The target is a death-on-curing family toxin from a type II toxin-antitoxin system in Thermoleophilia. Its binding site spans several helices and their neighboring loops, mixing hydrophobic side chains with charged ones.

Target sequence: MIPRWRPTVEDYLDLAAVVLDTEHGTLARLPRAALAESAVEAPFASFGGQEAYPDLVEQAAVLVEHLVQNHPLPDGNKRAGFLMAARFLEANGRPWGPQDVERDAGLIEELAAGRVSRAAVTAWITERSG

The binder is a 126-residue nanobody, numbered sequentially rather than by an antibody scheme.

Starting sequence: EVQLQASGGGLVQAGGSLRLSCAASGRLSSISYTAWFRQAPGKEREFVTAIFRNGGIWSYTDSVKGRFTISRDNAKNTVYLEMNSLKPEDTAVYYCATVDFDFDSSDNIRGYYYYWGQGTQVTVSS

Folding the sequences together gives this model.
Amino acid sequence: MIPRWRPTVEDYLDLAAVVLDTEHGTLARLPRAALAESAVEAPFASFGGQEAYPDLVEQAAVLVEHLVQNHPLPDGNKRAGFLMAARFLEANGRPWGPQDVERDAGLIEELAAGRVSRAAVTAWITERSG
Amino acid sequence: EVQLQASGGGLVQAGGSLRLSCAASGRLSSISYTAWFRQAPGKEREFVTAIFRNGGIWSYTDSVKGRFTISRDNAKNTVYLEMNSLKPEDTAVYYCATVDFDFDSSDNIRGYYYYWGQGTQVTVSS
């Protein structure tokens, strides 16, 4: 069994810096940077030693949901949130694809607007990755 | 079309060092990144680390932290994995991959592109 790779807030900020064409340090100084840390940690929450979300796909759904909806960045939250979740899945052996960019963009838009449930996001990731 | 060539593997004694190279040809977006994966016999492929084209580094998998270092030479379009203090459990075929995501001006996803290099064998004897 290979240990599950877990992203850090630093991984997210490096990715976000690439997306926004800026520096990690600039983003780390923003007032909302703590929201990114909360979002990145949420998938791996545990209570009494039990993981709240033991399933990889559900962890990715929690990750993208929190990153997109918490708005830790001044811009690019949809892009950075999607890329973070796709990267998390890829690093754990479940790459994103095949190509369906119109559907994927539509789902992320609905997620940002609060119009889809986590179950719908989990189903979407299940279908779109592996 | 992007092509990747991984090299630098070999046989080394425990405690030794190796440097792997992943040379890329072709054009990539600014948000692309190159990842190293490894696969030991009978095991699933494991993520090791990755580096963005602009030099940002993803966190290392726990088993290699403090021993492996990823770097990039933009002039040579080559990514390196410096492996120090090697252990027998580091024995694996090491693969590099480049992942490229592309967005339009309206923040819509235009594509996902995965490019894999051939593996290079690393064998660490006790």

Each round tries a swap on the parent, the best design so far. All structures and binding effects here are computed, not measured in a lab.

## Round 1: Asp107→Gly

Problem: What happens when the binder's CDR3 loses a side chain through Asp107→Gly?

Solution: Predicted binding is reduced. Aspartate rests against the target's Arg79 and forms a salt bridge with it, whereas glycine only grazes Lys78 and Arg79. Losing that charge pair probably explains the cost.

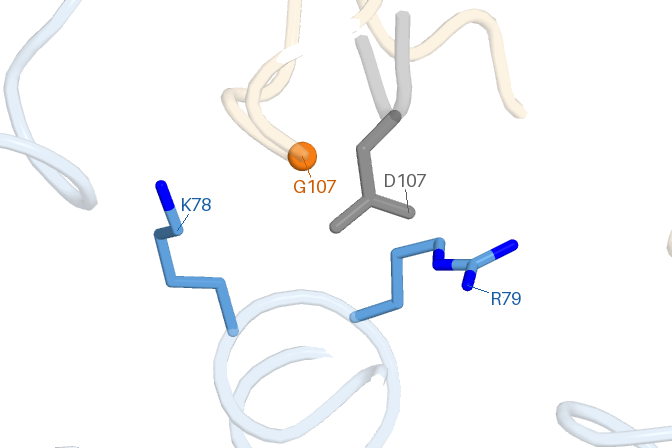
Asp107→Gly near the target's Lys78 and Arg79, with the old side chain gray, the new one orange and target residues blue. Each close-up shows one of several predicted models, with close polar atoms joined by dashes; the text follows the consensus of the predictions, so the two can differ.

## Round 2: Ile31→Val

Problem: How does Ile31→Val, a small trim in CDR1, fare?

Solution: The swap is predicted to impair binding. Isoleucine packs against the target's Val18, and with valine the binder has no reliable placement. The shorter side chain may fall short of this hydrophobic spot, though that remains a guess.

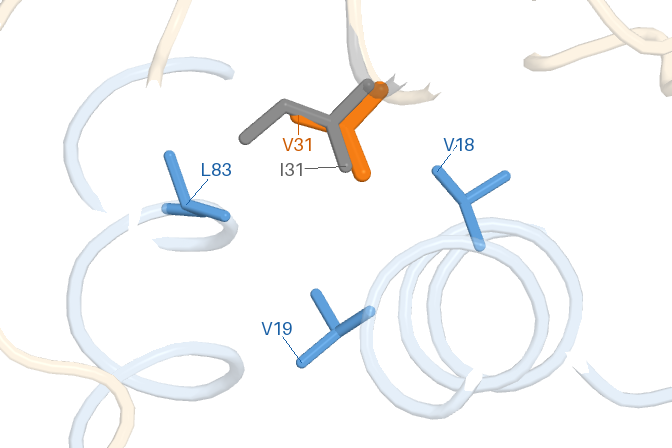
Ile31→Val laid onto the parent's pose, with the target's Val18, Val19 and Leu83.

## Round 3: Tyr114→Asp

Problem: What does Tyr114→Asp do in CDR3?

Solution: The modelled interface deteriorates sharply. Tyrosine lies against the target's Glu90, Pro95 and Trp96 and hydrogen-bonds to the Trp96 backbone. The aspartate variant's pose is uncertain, but it plausibly gives up that packing while bringing a negative charge near Glu90.

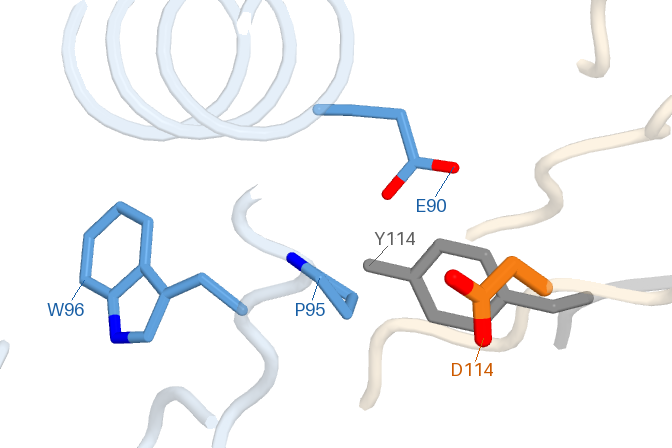
Tyr114→Asp with the target's Glu90, Pro95 and Trp96.

## Round 4: Ala35→Tyr

Problem: What comes of adding a ring to CDR1 with Ala35→Tyr?

Solution: Predicted binding is weaker. Alanine has no consistent contact, while tyrosine reaches the target's Glu90. The binder shifts, making contacts elsewhere, but its Tyr33, Phe47 and Phe52 leave the target's Arg87, Trp5 and Asp14, respectively. The added bulk seems to disturb more than it contributes.

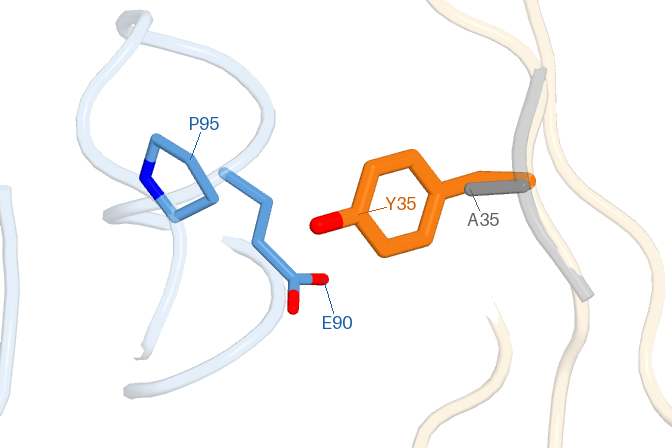
Ala35→Tyr with the target's Glu90 and Pro95, the old binder laid onto the new pose.

## Round 5: Ile109→Leu

Problem: Does side-chain branching matter in the CDR3 swap Ile109→Leu?

Solution: The modelled interaction gets weaker. Isoleucine touches the target's Phe82 and Val101, but leucine keeps only Phe82. The pose also moves, bringing the binder's Asp107 near the like-charged target Asp75. Both residues are equally large and hydrophobic, so shape probably matters here.

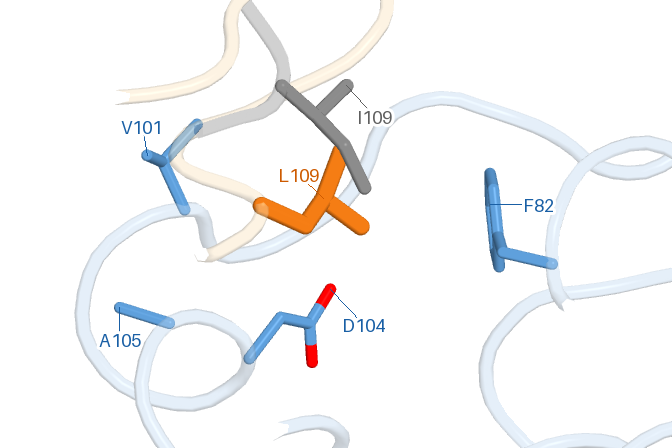
Ile109→Leu with the target's Phe82, Val101, Asp104 and Ala105.

## Round 6: Ser59→Gln

Problem: How does a longer polar residue, through Ser59→Gln, affect CDR2?

Solution: Predicted binding is reduced. Ser59 hydrogen-bonds to the target's Trp5 and Asp11, partly through its backbone. Gln59 loses those bonds, instead leaning on Trp5 and making a backbone hydrogen bond to the target's Arg87. Nearby aromatic packing also slips, suggesting that a compact residue fits better.

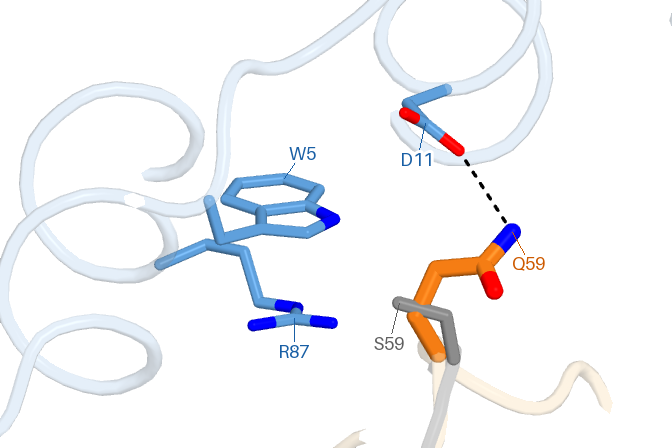
Ser59→Gln with the target's Trp5, Asp11 and Arg87, the old binder laid onto the new pose.

## Round 7: Tyr114→Arg

Problem: What happens with a positive charge in CDR3, from Tyr114→Arg?

Solution: Predicted binding is improved, and this design becomes the parent. Arginine trades tyrosine's packing and its hydrogen bond to the target's Trp96 for a salt bridge with Glu90. The binder repositions, and its Phe37, Phe47 and Trp58 gather against that glutamate, while contacts such as its Ile31 with the target's Val18 lapse. Charge matching likely drives the gain, which fits aspartate's poor showing here.

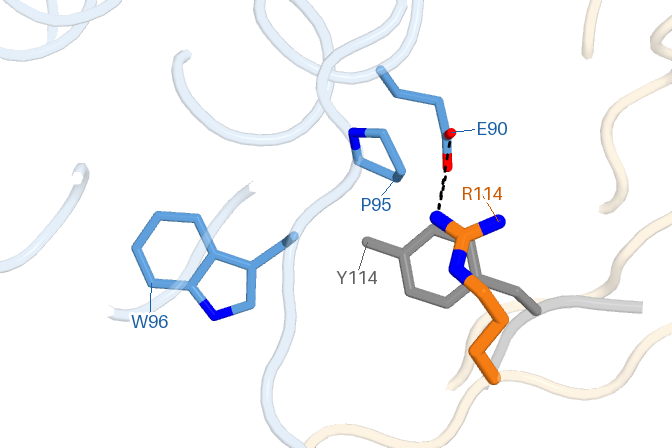
Tyr114→Arg with the target's Glu90, Pro95 and Trp96.

## Round 8: Tyr33→Leu

Problem: With Arg114 carried forward, what does Tyr33→Leu do in CDR1?

Solution: Predicted binding is much weaker. Tyrosine hydrogen-bonds to the target's Glu90, while leucine can only rest against it, and the binder's Trp58 loses touch with it too. A carboxylate enclosed by an interface generally needs polar partners, so the missing hydroxyl is a likely cause.

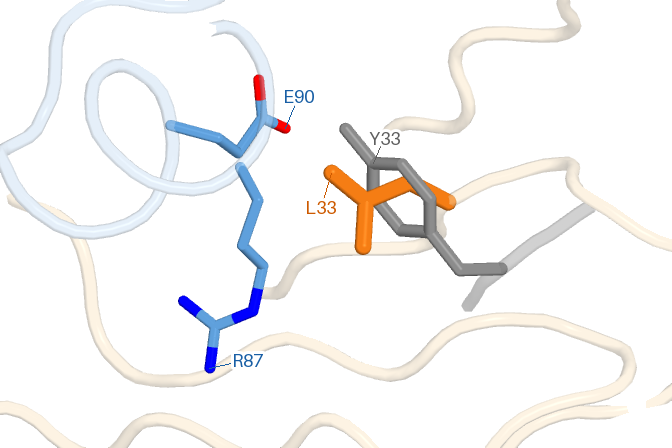
Tyr33→Leu with the target's Arg87 and Glu90.

## Round 9: Asn108→Leu

Problem: What follows when Asn108→Leu makes CDR3 more hydrophobic?

Solution: The swap is predicted to impair binding. Asparagine packs against the target's Ala105 and hydrogen-bonds to Glu109; leucine merely touches Glu109. The binder's Asp107 gains hydrogen bonds to the target's backbone, but these apparently cannot offset leaving the glutamate with a nonpolar neighbor.

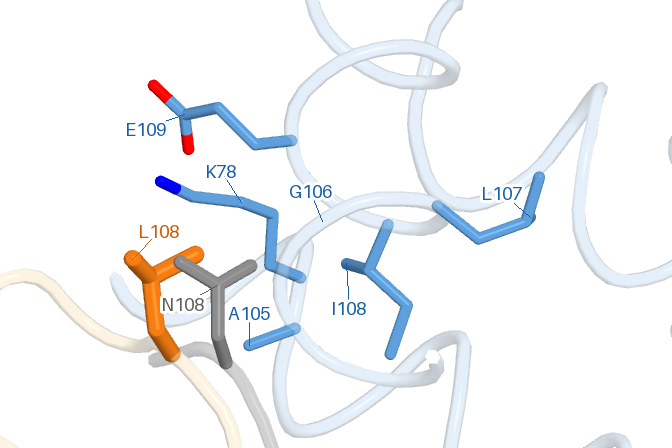
Asn108→Leu with target residues including Lys78, Ala105 and Glu109.

## Round 10: Arg114→Ala

Problem: How does the binder respond to Arg114→Ala in CDR3?

Solution: The modelled interaction gets far weaker. The salt bridge to the target's Glu90 becomes impossible, and no dependable pose emerges. Alanine offers neither arginine's charge nor tyrosine's broad surface, suggesting that this position needs to engage the target directly.

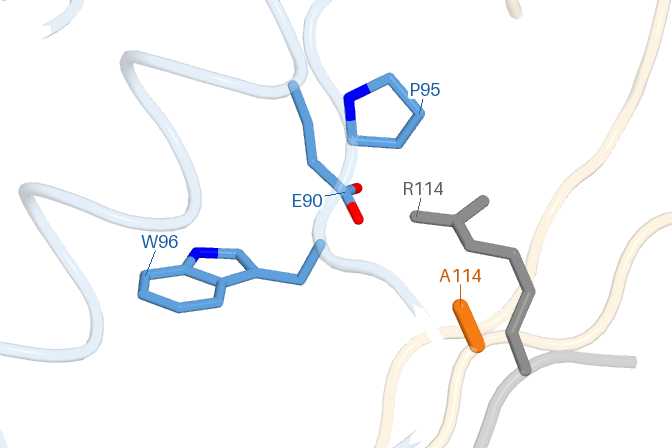
Arg114→Ala with the target's Glu90, Pro95 and Trp96.

## Round 11: Ser106→Tyr

Problem: What is the effect of enlarging a CDR3 residue with Ser106→Tyr?

Solution: Predicted binding is reduced. Either residue hydrogen-bonds through its backbone to the target's Lys78, and the ring finds no partner of its own. Elsewhere, the binder's Tyr112 gains packing against the target's Gln99. These contacts do not explain the decline.

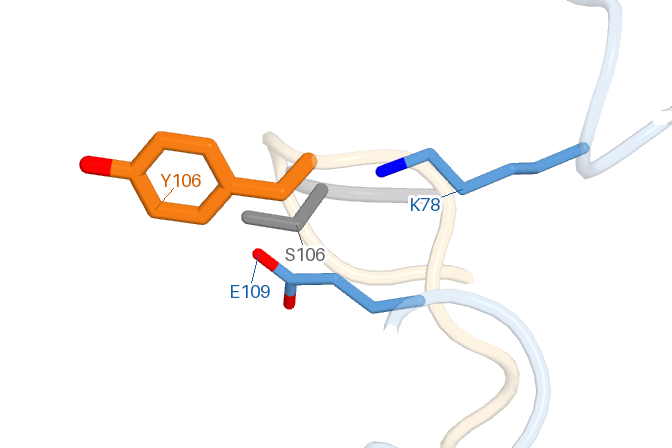
Ser106→Tyr with the target's Lys78 and Glu109.

## Round 12: Tyr112→Arg

Problem: What does Tyr112→Arg, another CDR3 swap, bring?

Solution: The modelled interface deteriorates badly. Tyrosine lies along the target's Trp96 and Gly97 and hydrogen-bonds to the Trp96 backbone. With arginine, the binder's position cannot be pinned down. This loop probably favors a flat ring over a flexible, charged chain.

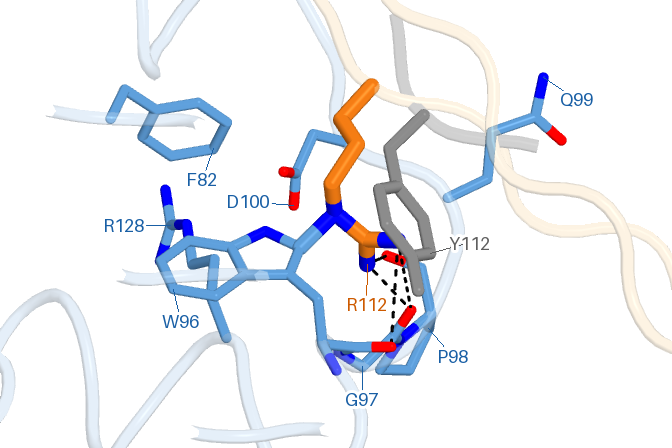
Tyr112→Arg with target residues including Phe82, Trp96, Gly97, Gln99 and Arg128.

## Round 13: Phe101→Ile

Problem: How does an aliphatic side chain compare with an aromatic one in CDR3's Phe101→Ile?

Solution: Predicted binding is weaker. Both residues touch the target's Phe82 and Leu83, but after the swap the binder's Phe103 loses contact with that leucine. The larger ring may fill the patch better and support its neighbor.

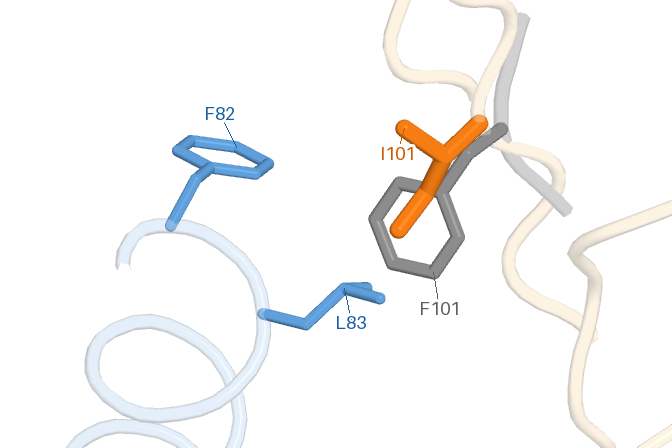
Phe101→Ile with the target's Phe82 and Leu83.

## Round 14: Ile109→Thr

Problem: What changes when Ile109→Thr puts a hydroxyl into CDR3?

Solution: Predicted binding is greatly reduced. Threonine keeps contact with the target's Phe82 and adds a backbone-to-backbone hydrogen bond with Ala105, but the binder's Tyr112 loses its bond to the target's Trp96 backbone. Taken with the leucine result, this suggests that both isoleucine's shape and its hydrophobicity count.

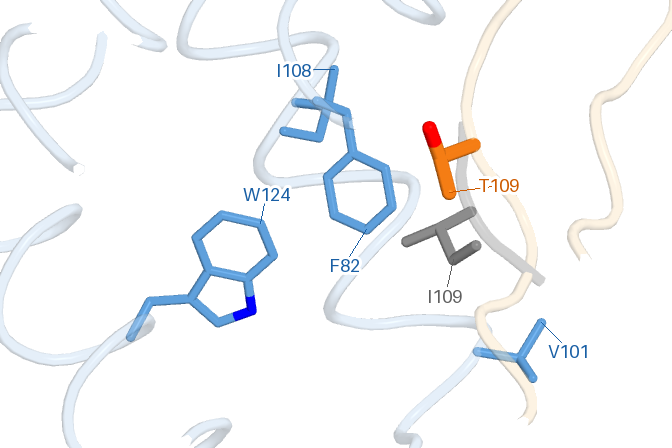
Ile109→Thr with the target's Phe82, Val101, Ile108 and Trp124.

## Round 15: Ile57→Asp

Problem: What does an acid do in CDR2, through Ile57→Asp?

Solution: The modelled interaction gets stronger, and the swap is kept. Either residue only brushes the target's Arg87, while the binder's Phe52 moves from the target's Val18 onto that arginine. Aspartate might offer longer-range attraction or suit a solvent-exposed spot, but no salt bridge appears and the contacts leave the cause open.

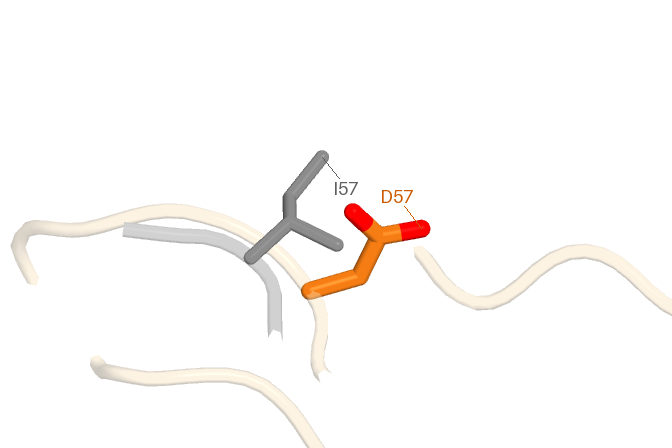
Ile57→Asp, with no target residue close enough to be drawn.

## What the target wants

The best design carries Tyr114→Arg and Ile57→Asp. Its predicted binding is much stronger than the starting design's, and its interface is modelled with confidence.

Final sequence: EVQLQASGGGLVQAGGSLRLSCAASGRLSSISYTAWFRQAPGKEREFVTAIFRNGGDWSYTDSVKGRFTISRDNAKNTVYLEMNSLKPEDTAVYYCATVDFDFDSSDNIRGYYRYWGQGTQVTVSS

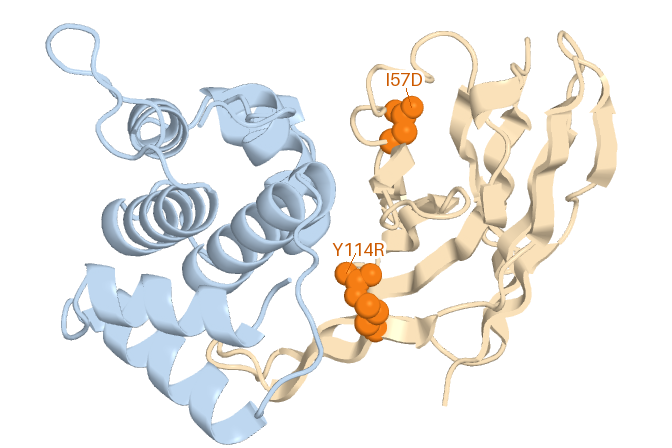
The final complex, with the target pale blue, the binder pale orange and the changed side chains as orange spheres.

The predictions favor matching the target's charges. Its Glu90 takes a salt bridge from the binder's Arg114 and a hydrogen bond from Tyr33. Its Arg79 pairs with the binder's Asp107, and its Lys78 and Glu109 hydrogen-bond to the binder's Asn108.

Elsewhere, they favor close fit: the binder's Phe101, Phe103 and Ile109 around the target's Phe82, and its Tyr112 along the target's Trp96 loop. They also prefer isoleucine at binder position 31, compact serine at 59 and, for less clear reasons, aspartate at 57.

The modelled results argue against an acid or a tiny side chain at binder position 114, arginine at 112, leucine in place of the polar residues at 33 and 108, and bulky rings at 35 or 106. Even conservative swaps of the binder's Ile31 and Ile109 are predicted to weaken binding.